# Nanobody mutations at the surface of an Actinomadura SH3 domain-containing protein

A surface that mixes charged and aromatic groups poses a chemical problem: a binder must cover nonpolar atoms while replacing the hydrogen bonds that polar groups would otherwise make with water. The target here, an SH3 domain-containing protein from Actinomadura, presented such a mixture on its strands and loops.

Target sequence: MRSTIRTGIALSISGLATGGLALLAPASEAQVTTAPTSVAVAQRPPVCRYTVEARHGLHVRQKPGGRILGVLPNGKIIFADCRATHGWVQLRGGVKQKFVGKYVAHRYLARY

Starting nanobody sequence: QVQLVESGGGLVQAGGSLRLACIASGRTISGYRMAWFRQAPGKEREFVAAIGAFNDIAYYGESVKGRFTISRDNAKNTVYLQMNRLKPEDTAVYFCAASRRPGGSPGEPEDADFWGQGTQVTVSS

The predicted pose of the binder on its target:
Amino acid sequence: MRSTIRTGIALSISGLATGGLALLAPASEAQVTTAPTSVAVAQRPPVCRYTVEARHGLHVRQKPGGRILGVLPNGKIIFADCRATHGWVQLRGGVKQKFVGKYVAHRYLARY
Amino acid sequence: QVQLVESGGGLVQAGGSLRLACIASGRTISGYRMAWFRQAPGKEREFVAAIGAFNDIAYYGESVKGRFTISRDNAKNTVYLQMNRLKPEDTAVYFCAASRRPGGSPGEPEDADFWGQGTQVTVSS
Repeated sequence: MRSTIRTGIALSISGLATGGLALLAPASEAQVTTAPTSVAVAQRPPVCRYTVEARHGLHVRQKPGGRILGVLPNGKIIFADCRATHGWVQLRGGVKQKFVGKYVAHRYLARY
Repeated sequence: QVQLVESGGGLVQAGGSLRLACIASGRTISGYRMAWFRQAPGKEREFVAAIGAFNDIAYYGESVKGRFTISRDNAKNTVYLQMNRLKPEDTAVYFCAASRRPGGSPGEPEDADFWGQGTQVTVSS
């Protein structure tokens, strides 16, 4: 039974492996414990899959009705909150990271 | 406003193919989400397929995915439903529908603003 334990690799590695290594898992743990969990005490809002249905694209805004940050093309598949607030939803996925948490008008999103 | 007339229904053996057409008049369909629904006797209307407004993104009901194909020809103001590998369970009246509003829920009949009269498809075993 040789080499078997070189598994360390799996651990580790890569960089990871260095002796007990990366079992500095604590670091990871610290990242997890704070923001999202606290916010989710009331449970995370459900996220839905949508296709953009806007002839000229759909504006991404800093706030509901606010400054335009960019445009999502017609036909793009995106993920956003299932429930709109006063006609707006926050983007959650399928978009550039800088648009996550930003707003689009819900009426131009086809849920499917 | 827009009138929808379906055609191409009929009797076909299981495993066969059929192509439905929905011809629109009164207005062009280029800005409408077009859809097919079907209704078997004693059952609720079921979503079959839709093709998006201003694009050709297609949506399919789970029971027909991989067997049916929706397409649009704006020059002929017509939407097609190609139905392959038909099963007895596909027997129904097939309705063409059009939605003027963007967004909503493509698989929901309530999102449709205009309906055709329907065409019967019967798949024999």

All structures and binding effects described here were computed, and none was measured. Each candidate was made from the template, the best design up to that point, and compared with it. Numbering is sequential along each chain and follows no antibody scheme. Target residues are marked as such, and all others belong to the nanobody, whose binding loops are CDR1, CDR2 and CDR3. The starting nanobody could not be placed reliably on the target.

## Candidate 1

Mutating phenylalanine 54 to isoleucine in CDR2 lowered computed binding. A branched aliphatic side chain replaced an aromatic ring, but neither design had a dependable pose, so contacts could not explain the loss.

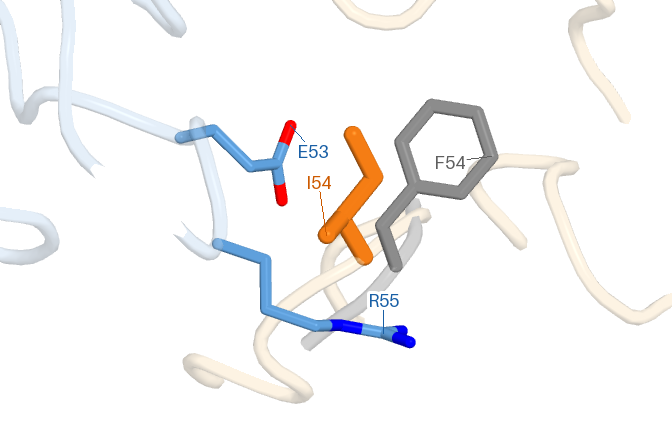
Phenylalanine 54 to isoleucine near target Glu53 and Arg55, with the old side chain gray, the new one orange and target residues blue. Throughout, dashed lines are the polar contacts of just the one model drawn; the text goes by what most predictions agree on, which may be fewer bonds.

## Candidate 2

With glycine 104 to isoleucine and serine 105 to asparagine, the candidate ranked worse. Both mutations added bulk to CDR3, and removing glycine may have restricted the backbone. The binding geometry remained uncertain.

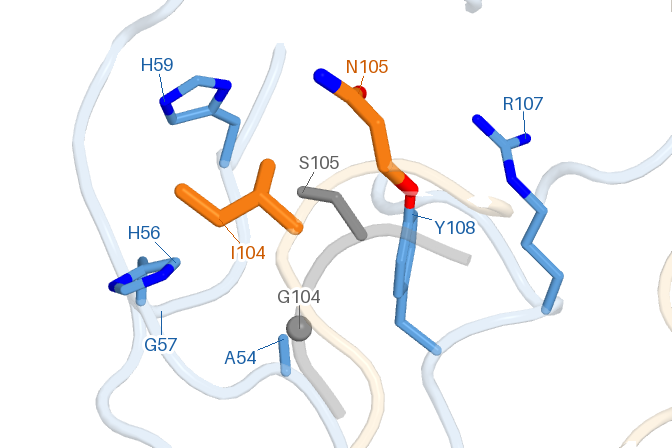
Glycine 104 to isoleucine and serine 105 to asparagine, with target His56, His59, Arg107 and Tyr108.

## Candidate 3

Arginine 33 to serine in CDR1, paired with glycine 103 to lysine in CDR3, was predicted to destabilize the complex. The pair moved a positive charge between loops without producing a reliable pose.

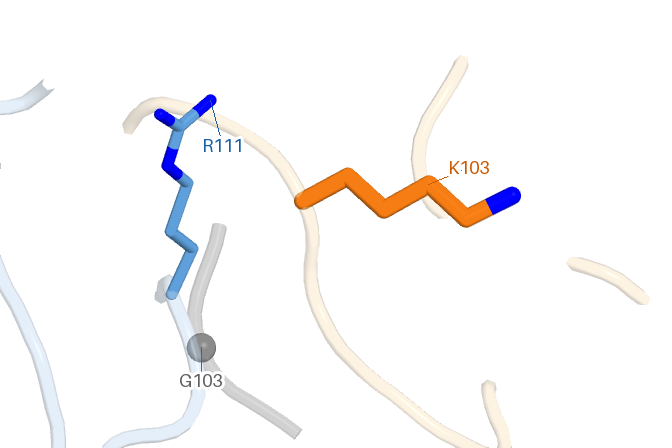
Glycine 103 to lysine, shown with target Arg111.

## Candidate 4

After phenylalanine 54 to tryptophan and glycine 104 to tyrosine, computed binding went down. Extra aromatic surface in CDR2 and CDR3 did not settle the nanobody on a site.

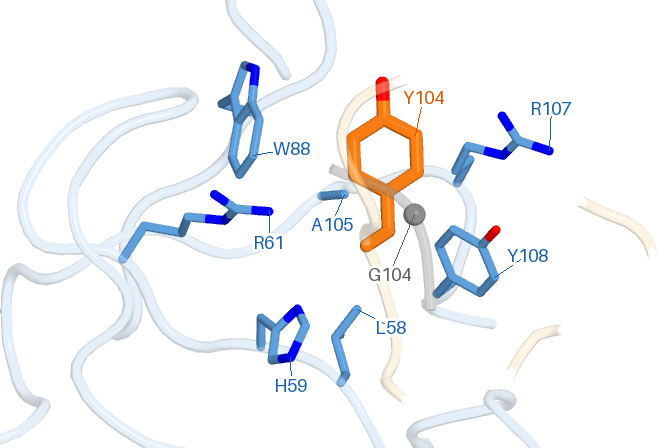
Glycine 104 to tyrosine among target residues including His59, Arg61, Trp88 and Tyr108.

## Candidate 5

Arginine 33 to asparagine, made alone, ranked worse. The result suggested that the length or charge of this CDR1 arginine was useful, although no trustworthy contacts were available to show why.

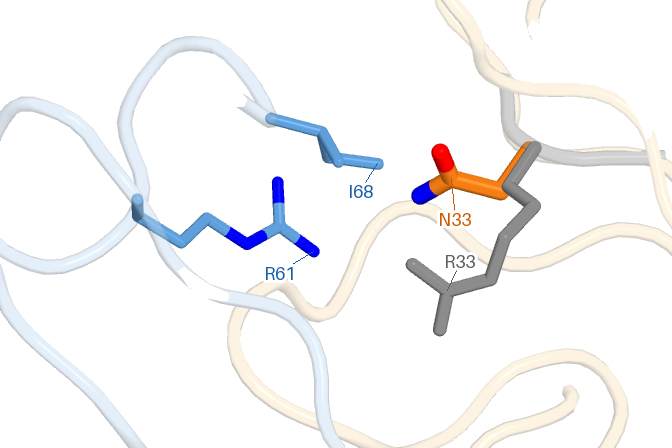
Arginine 33 to asparagine, with target Arg61 and Ile68.

## Candidate 6

Phenylalanine 54 to tyrosine left computed binding essentially unchanged, and the pose stayed unresolved. Tyrosine kept the ring that isoleucine had removed, hinting that ring shape mattered here and a hydroxyl added little. The starting nanobody remained the template.

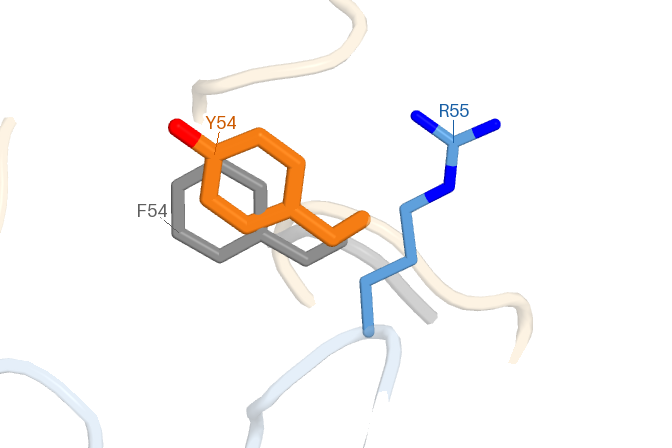
Phenylalanine 54 to tyrosine, shown with target Arg55.

## Candidate 7

The CDR2 mutations asparagine 55 to glycine and isoleucine 57 to valine raised computed binding sharply, and this candidate became the template. A well-defined pose appeared, in which Gly55 lightly brushed target Glu53, Arg55 and Asn74 while Val57 rested against target Gly75.

Both residues were smaller than their predecessors, and glycine permits backbone angles that most residues disfavor. The loop may therefore have approached the target more closely, although the contributions of the two mutations were not separated.

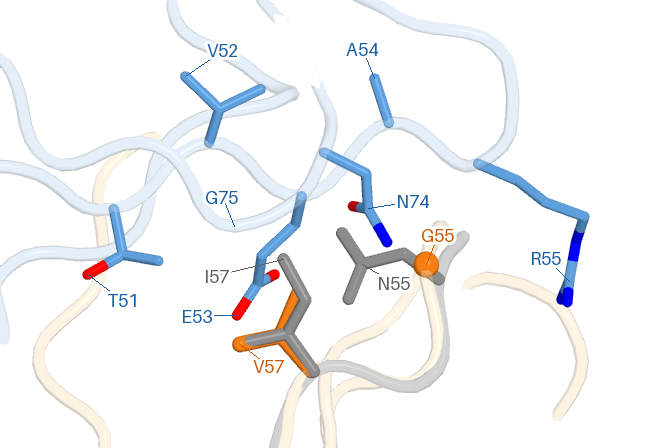
Asparagine 55 to glycine and isoleucine 57 to valine, with target Glu53, Arg55, Asn74 and Gly75.

## Candidate 8

Glycine 103 to leucine in CDR3 ranked far worse. In the template, Gly103 formed main-chain hydrogen bonds with the backbones of target His106 and Leu109. With leucine, the nanobody could no longer be placed with confidence. Its branched side chain may have fitted poorly where the two backbones met.

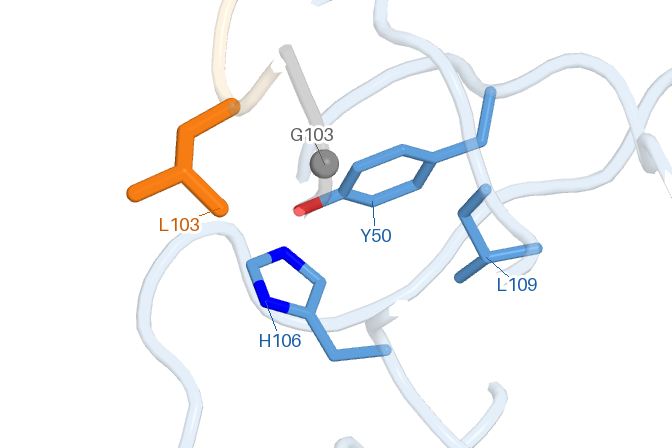
Glycine 103 to leucine, overlaid on the template pose with target Tyr50, His106 and Leu109.

## Candidate 9

Alanine 53 to arginine in CDR2 was predicted to stabilize the complex and was carried forward. Arg53 retained alanine's backbone hydrogen bond to target Glu53, but brought its positive charge near that of target Arg107. Elsewhere, the Gly55 backbone gained a hydrogen bond to target Asn74, and Val57 gained packing against target Glu53. A better-seated loop plausibly outweighed the repulsion.

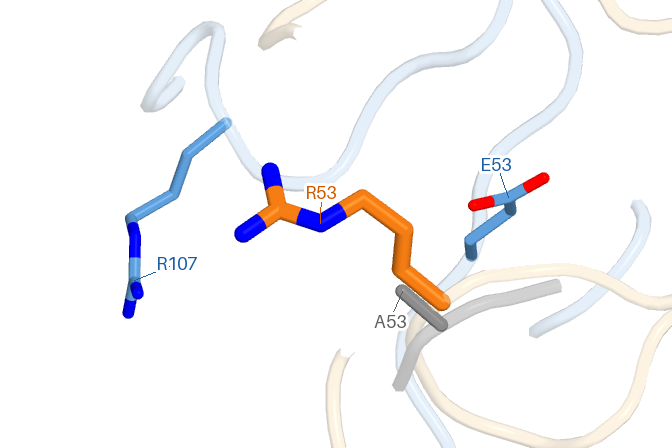
Alanine 53 to arginine, with target Glu53 and Arg107.

## Candidate 10

With glycine 103 to methionine and proline 106 to valine in CDR3, computed binding went up, and both entered the template. Pro106 had lain against target Ala110 and Tyr112. Val106 kept the tyrosine contact and formed a backbone-to-backbone hydrogen bond with target Arg111, possibly because valine has the amide hydrogen that proline lacks. Met103 held no persistent contact at this stage, whereas glycine had bonded to the backbone of target Leu109.

Phe54 gained packing on target Glu53, as did Ser105 on target Arg111. Lost were the Arg33 salt bridge to target Glu53, the Phe47 contact with target Tyr112 and the Gly104 backbone bond to target Arg111. The net benefit could not be assigned to either mutation alone.

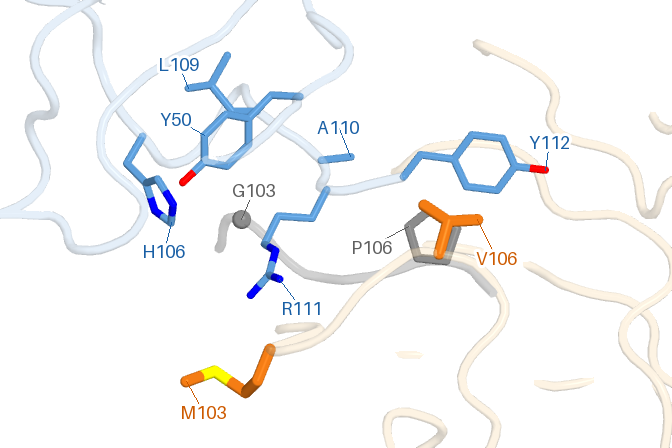
Glycine 103 to methionine and proline 106 to valine, with target Tyr50, His106 and Leu109 through Tyr112.

## Candidate 11

Serine 105 to valine and glycine 107 to asparagine, both in CDR3, were predicted to destabilize the complex greatly. Ser105 had packed against target Arg111, whereas Val105 only grazed target Ala110 and Arg111. Position 107 had no lasting contact before or after. The pose shifted, and Met103 gained packing on target His106. The pair may have distorted the loop where it ran along the target strand.

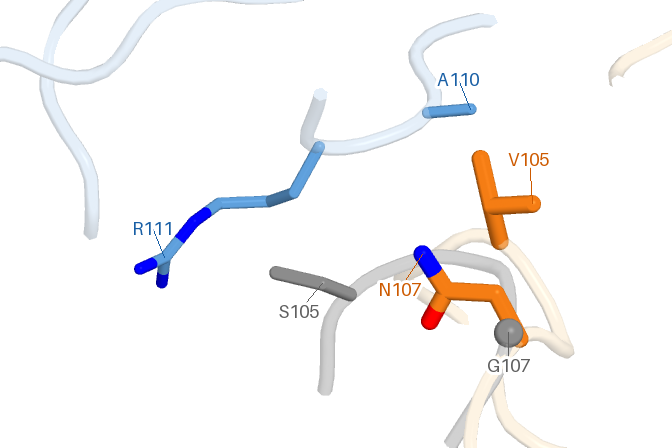
Serine 105 to valine and glycine 107 to asparagine, with target Ala110 and Arg111.

## Candidate 12

Combining glycine 52 to proline, phenylalanine 54 to leucine and tyrosine 59 to leucine sent computed binding down steeply. In the template, Gly52 barely reached target Glu53, while Phe54 lay against target Glu53, Arg107 and Tyr108. Tyr59 contacted target Thr51 and Tyr112 and hydrogen-bonded to target Glu53. No reliable pose survived. Losing two rings, stiffening CDR2 with proline, or both could have been responsible.

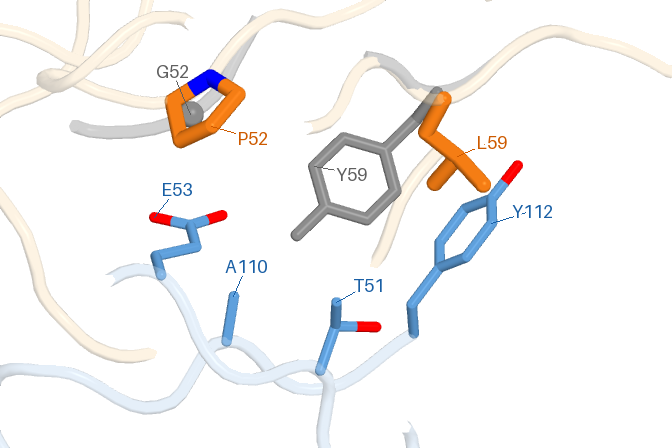
Tyrosine 59 to leucine and glycine 52 to proline, overlaid on the template pose with target Thr51, Glu53 and Tyr112.

## Candidate 13

Alanine 58 to threonine in CDR2, with glycine 107 to asparagine and alanine 112 to tyrosine in CDR3, ranked better and became the template. None of the original residues had touched the target consistently. Of the replacements only Asn107 did, leaning on target Tyr112.

The Arg33 salt bridge to target Glu53 returned, along with the packing of framework Phe47 on target Tyr112. Arg53 gained a hydrogen bond to the backbone of target Arg107, while Ser105 lost its packing on target Arg111. The nanobody's Thr58 and Tyr112 may have acted indirectly, so Asn107 could not take sole credit. Its acceptance here did make Val105 the likelier liability in candidate 11.

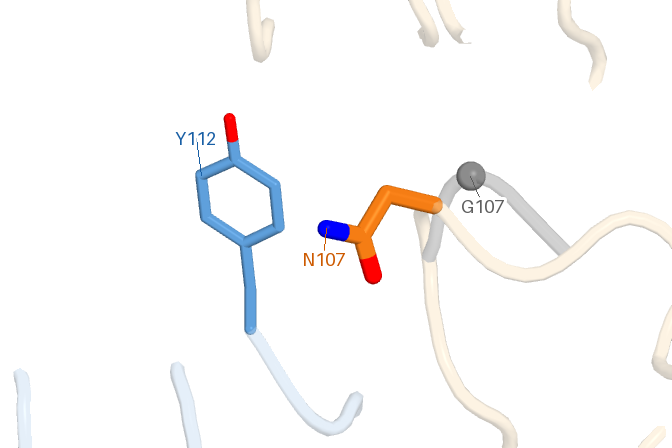
Glycine 107 to asparagine, shown with target Tyr112.

## Candidate 14

Tyrosine 59 to arginine in CDR2 and proline 102 to alanine in CDR3 together ranked far worse. Tyr59 had linked target Thr51, Glu53 and Tyr112, and Pro102 had rested on target His106. Although arginine can pair with glutamate, the pose became uncertain. The flat tyrosine ring, the rigid proline or both were probably needed.

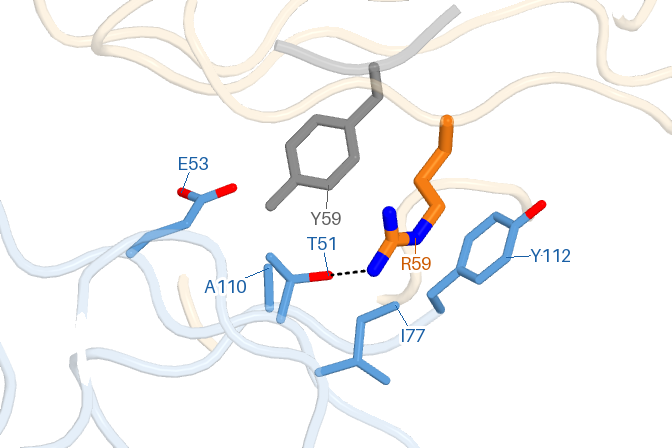
Tyrosine 59 to arginine, with target Thr51, Glu53, Ile77, Ala110 and Tyr112.

## Candidate 15

After arginine 33 to lysine and phenylalanine 54 to leucine, computed binding fell sharply. Lys33 kept the positive charge but lost the salt bridge to target Glu53, perhaps because lysine has less reach and lacks arginine's planar array of hydrogen-bond donors. Leu54 still packed against target Glu53 and Tyr108, and made a backbone hydrogen bond to that glutamate.

CDR3 also loosened, with Pro102 leaving target His106 and Met103 losing the packing it had by then acquired on target Tyr50 and Arg83. The local contacts pointed toward Lys33, but neither mutation was tested alone.

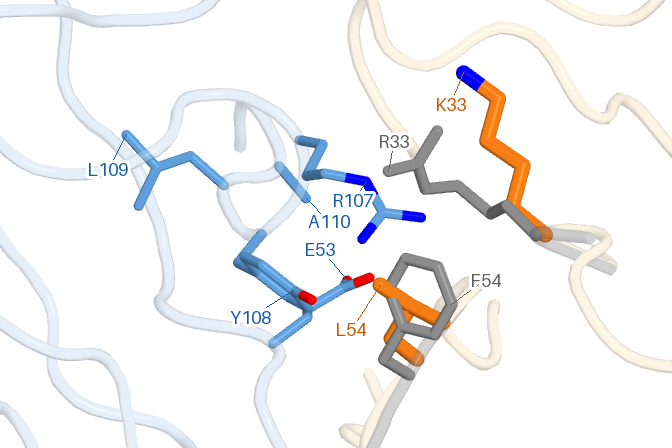
Arginine 33 to lysine and phenylalanine 54 to leucine, with target Glu53 and Arg107 through Ala110.

## Candidate 16

Arginine 53 to tryptophan, tyrosine 59 to glutamate and valine 106 to asparagine were predicted to destabilize the complex severely. Arg53 had hydrogen-bonded to target Glu53 and Arg107, Val106 to target Arg111, and both Tyr59 and Val106 had packed against target Tyr112. The candidate had no dependable pose. Among several possible causes, Glu59 would have put a negative charge where tyrosine had bonded to target Glu53.

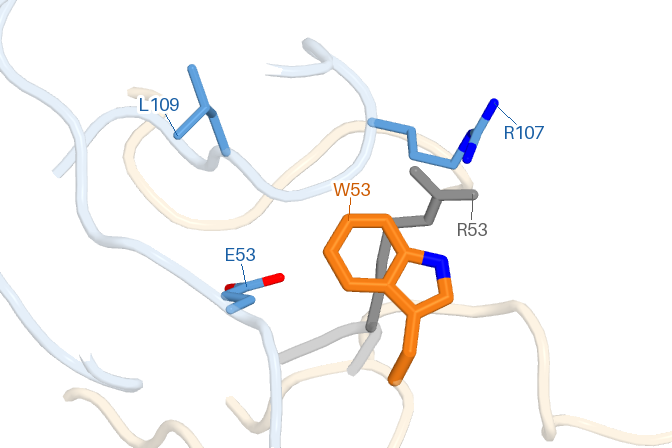
Arginine 53 to tryptophan, overlaid on the template pose with target Glu53, Arg107 and Leu109.

## Candidate 17

With arginine 53 to leucine and glycine 55 to tyrosine in CDR2, the candidate ranked far worse. Leu53 preserved the backbone bond to target Glu53 but not the bond to target Arg107. Tyr55 only skimmed target Arg55, and glycine's bond to target Asn74 disappeared.

Asp56 also lost its salt bridge to target Arg55, while Phe54 and Pro102 came away from target Tyr108 and His106, respectively. Crowding at position 55 would be consistent with candidate 7, although neither candidate isolated that position.

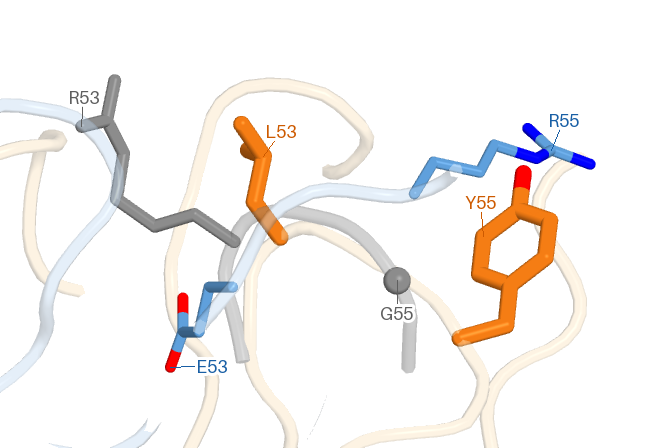
Arginine 53 to leucine and glycine 55 to tyrosine, with target Glu53 and Arg55.

## Candidate 18

Phenylalanine 54 to leucine with tyrosine 59 to glycine drove computed binding far down, leaving no convincing pose. Phe54 had contacted target Glu53 and Tyr108, as leucine also did in candidate 15. Glycine, however, offered nothing to replace the contacts of Tyr59 with target Thr51, Glu53 and Tyr112, making it the more probable cause of the lost pose.

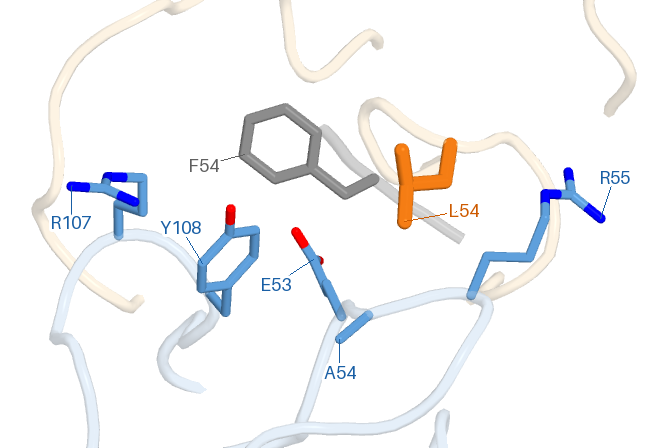
Phenylalanine 54 to leucine, overlaid on the template pose with target Glu53, Arg107 and Tyr108.

## The final design

Candidate 13 was the best overall, ranking far better than the starting nanobody and giving a confidently predicted interface. It carried the new residues Arg53, Gly55, Val57 and Thr58 in CDR2, and Met103, Val106, Asn107 and Tyr112 in CDR3.

Final sequence: QVQLVESGGGLVQAGGSLRLACIASGRTISGYRMAWFRQAPGKEREFVAAIGRFGDVTYYGESVKGRFTISRDNAKNTVYLQMNRLKPEDTAVYFCAASRRPMGSVNEPEDYDFWGQGTQVTVSS

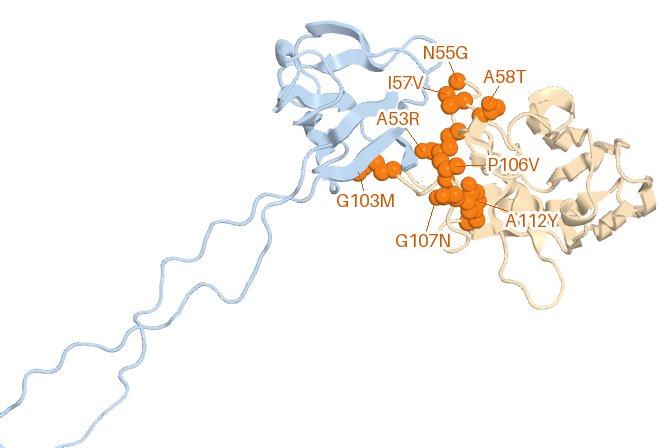
The final complex, with the target pale blue, the nanobody pale orange and side chains that differ from the start as orange spheres.

## What the predictions favored for this target

The predictions favored surrounding target Glu53 with complementary partners: a salt bridge from Arg33, hydrogen bonds from Tyr59 and the Arg53 backbone, and packing from aromatic Phe54 and compact Val57. Glycine at 55 and acidic Asp56 engaged target Asn74 and Arg55, while the long, polar Arg53 side chain reached the backbone of target Arg107.

In CDR3, the favored arrangement paired the backbone of Met103, Gly104 and Val106 with the target strand at Leu109 and Arg111. Flexible, unbranched Met103 ultimately lay against target Tyr50, Arg83, Ala84, His106 and Leu109, with Pro102 also on target His106. Phe47, Tyr59, Val106 and Asn107 gathered around target Tyr112, which also hydrogen-bonded to the backbone of framework Tyr60.

Single mutations argued against asparagine at 33 and isoleucine at 54 in the starting nanobody, and against leucine at 103 once a pose had formed. With less certainty, because the mutations came in combination, the predictions also disfavored replacing Tyr59, enlarging Gly55, placing large hydrophobic residues at 53, or using lysine at 33, leucine at 54 or valine at 105.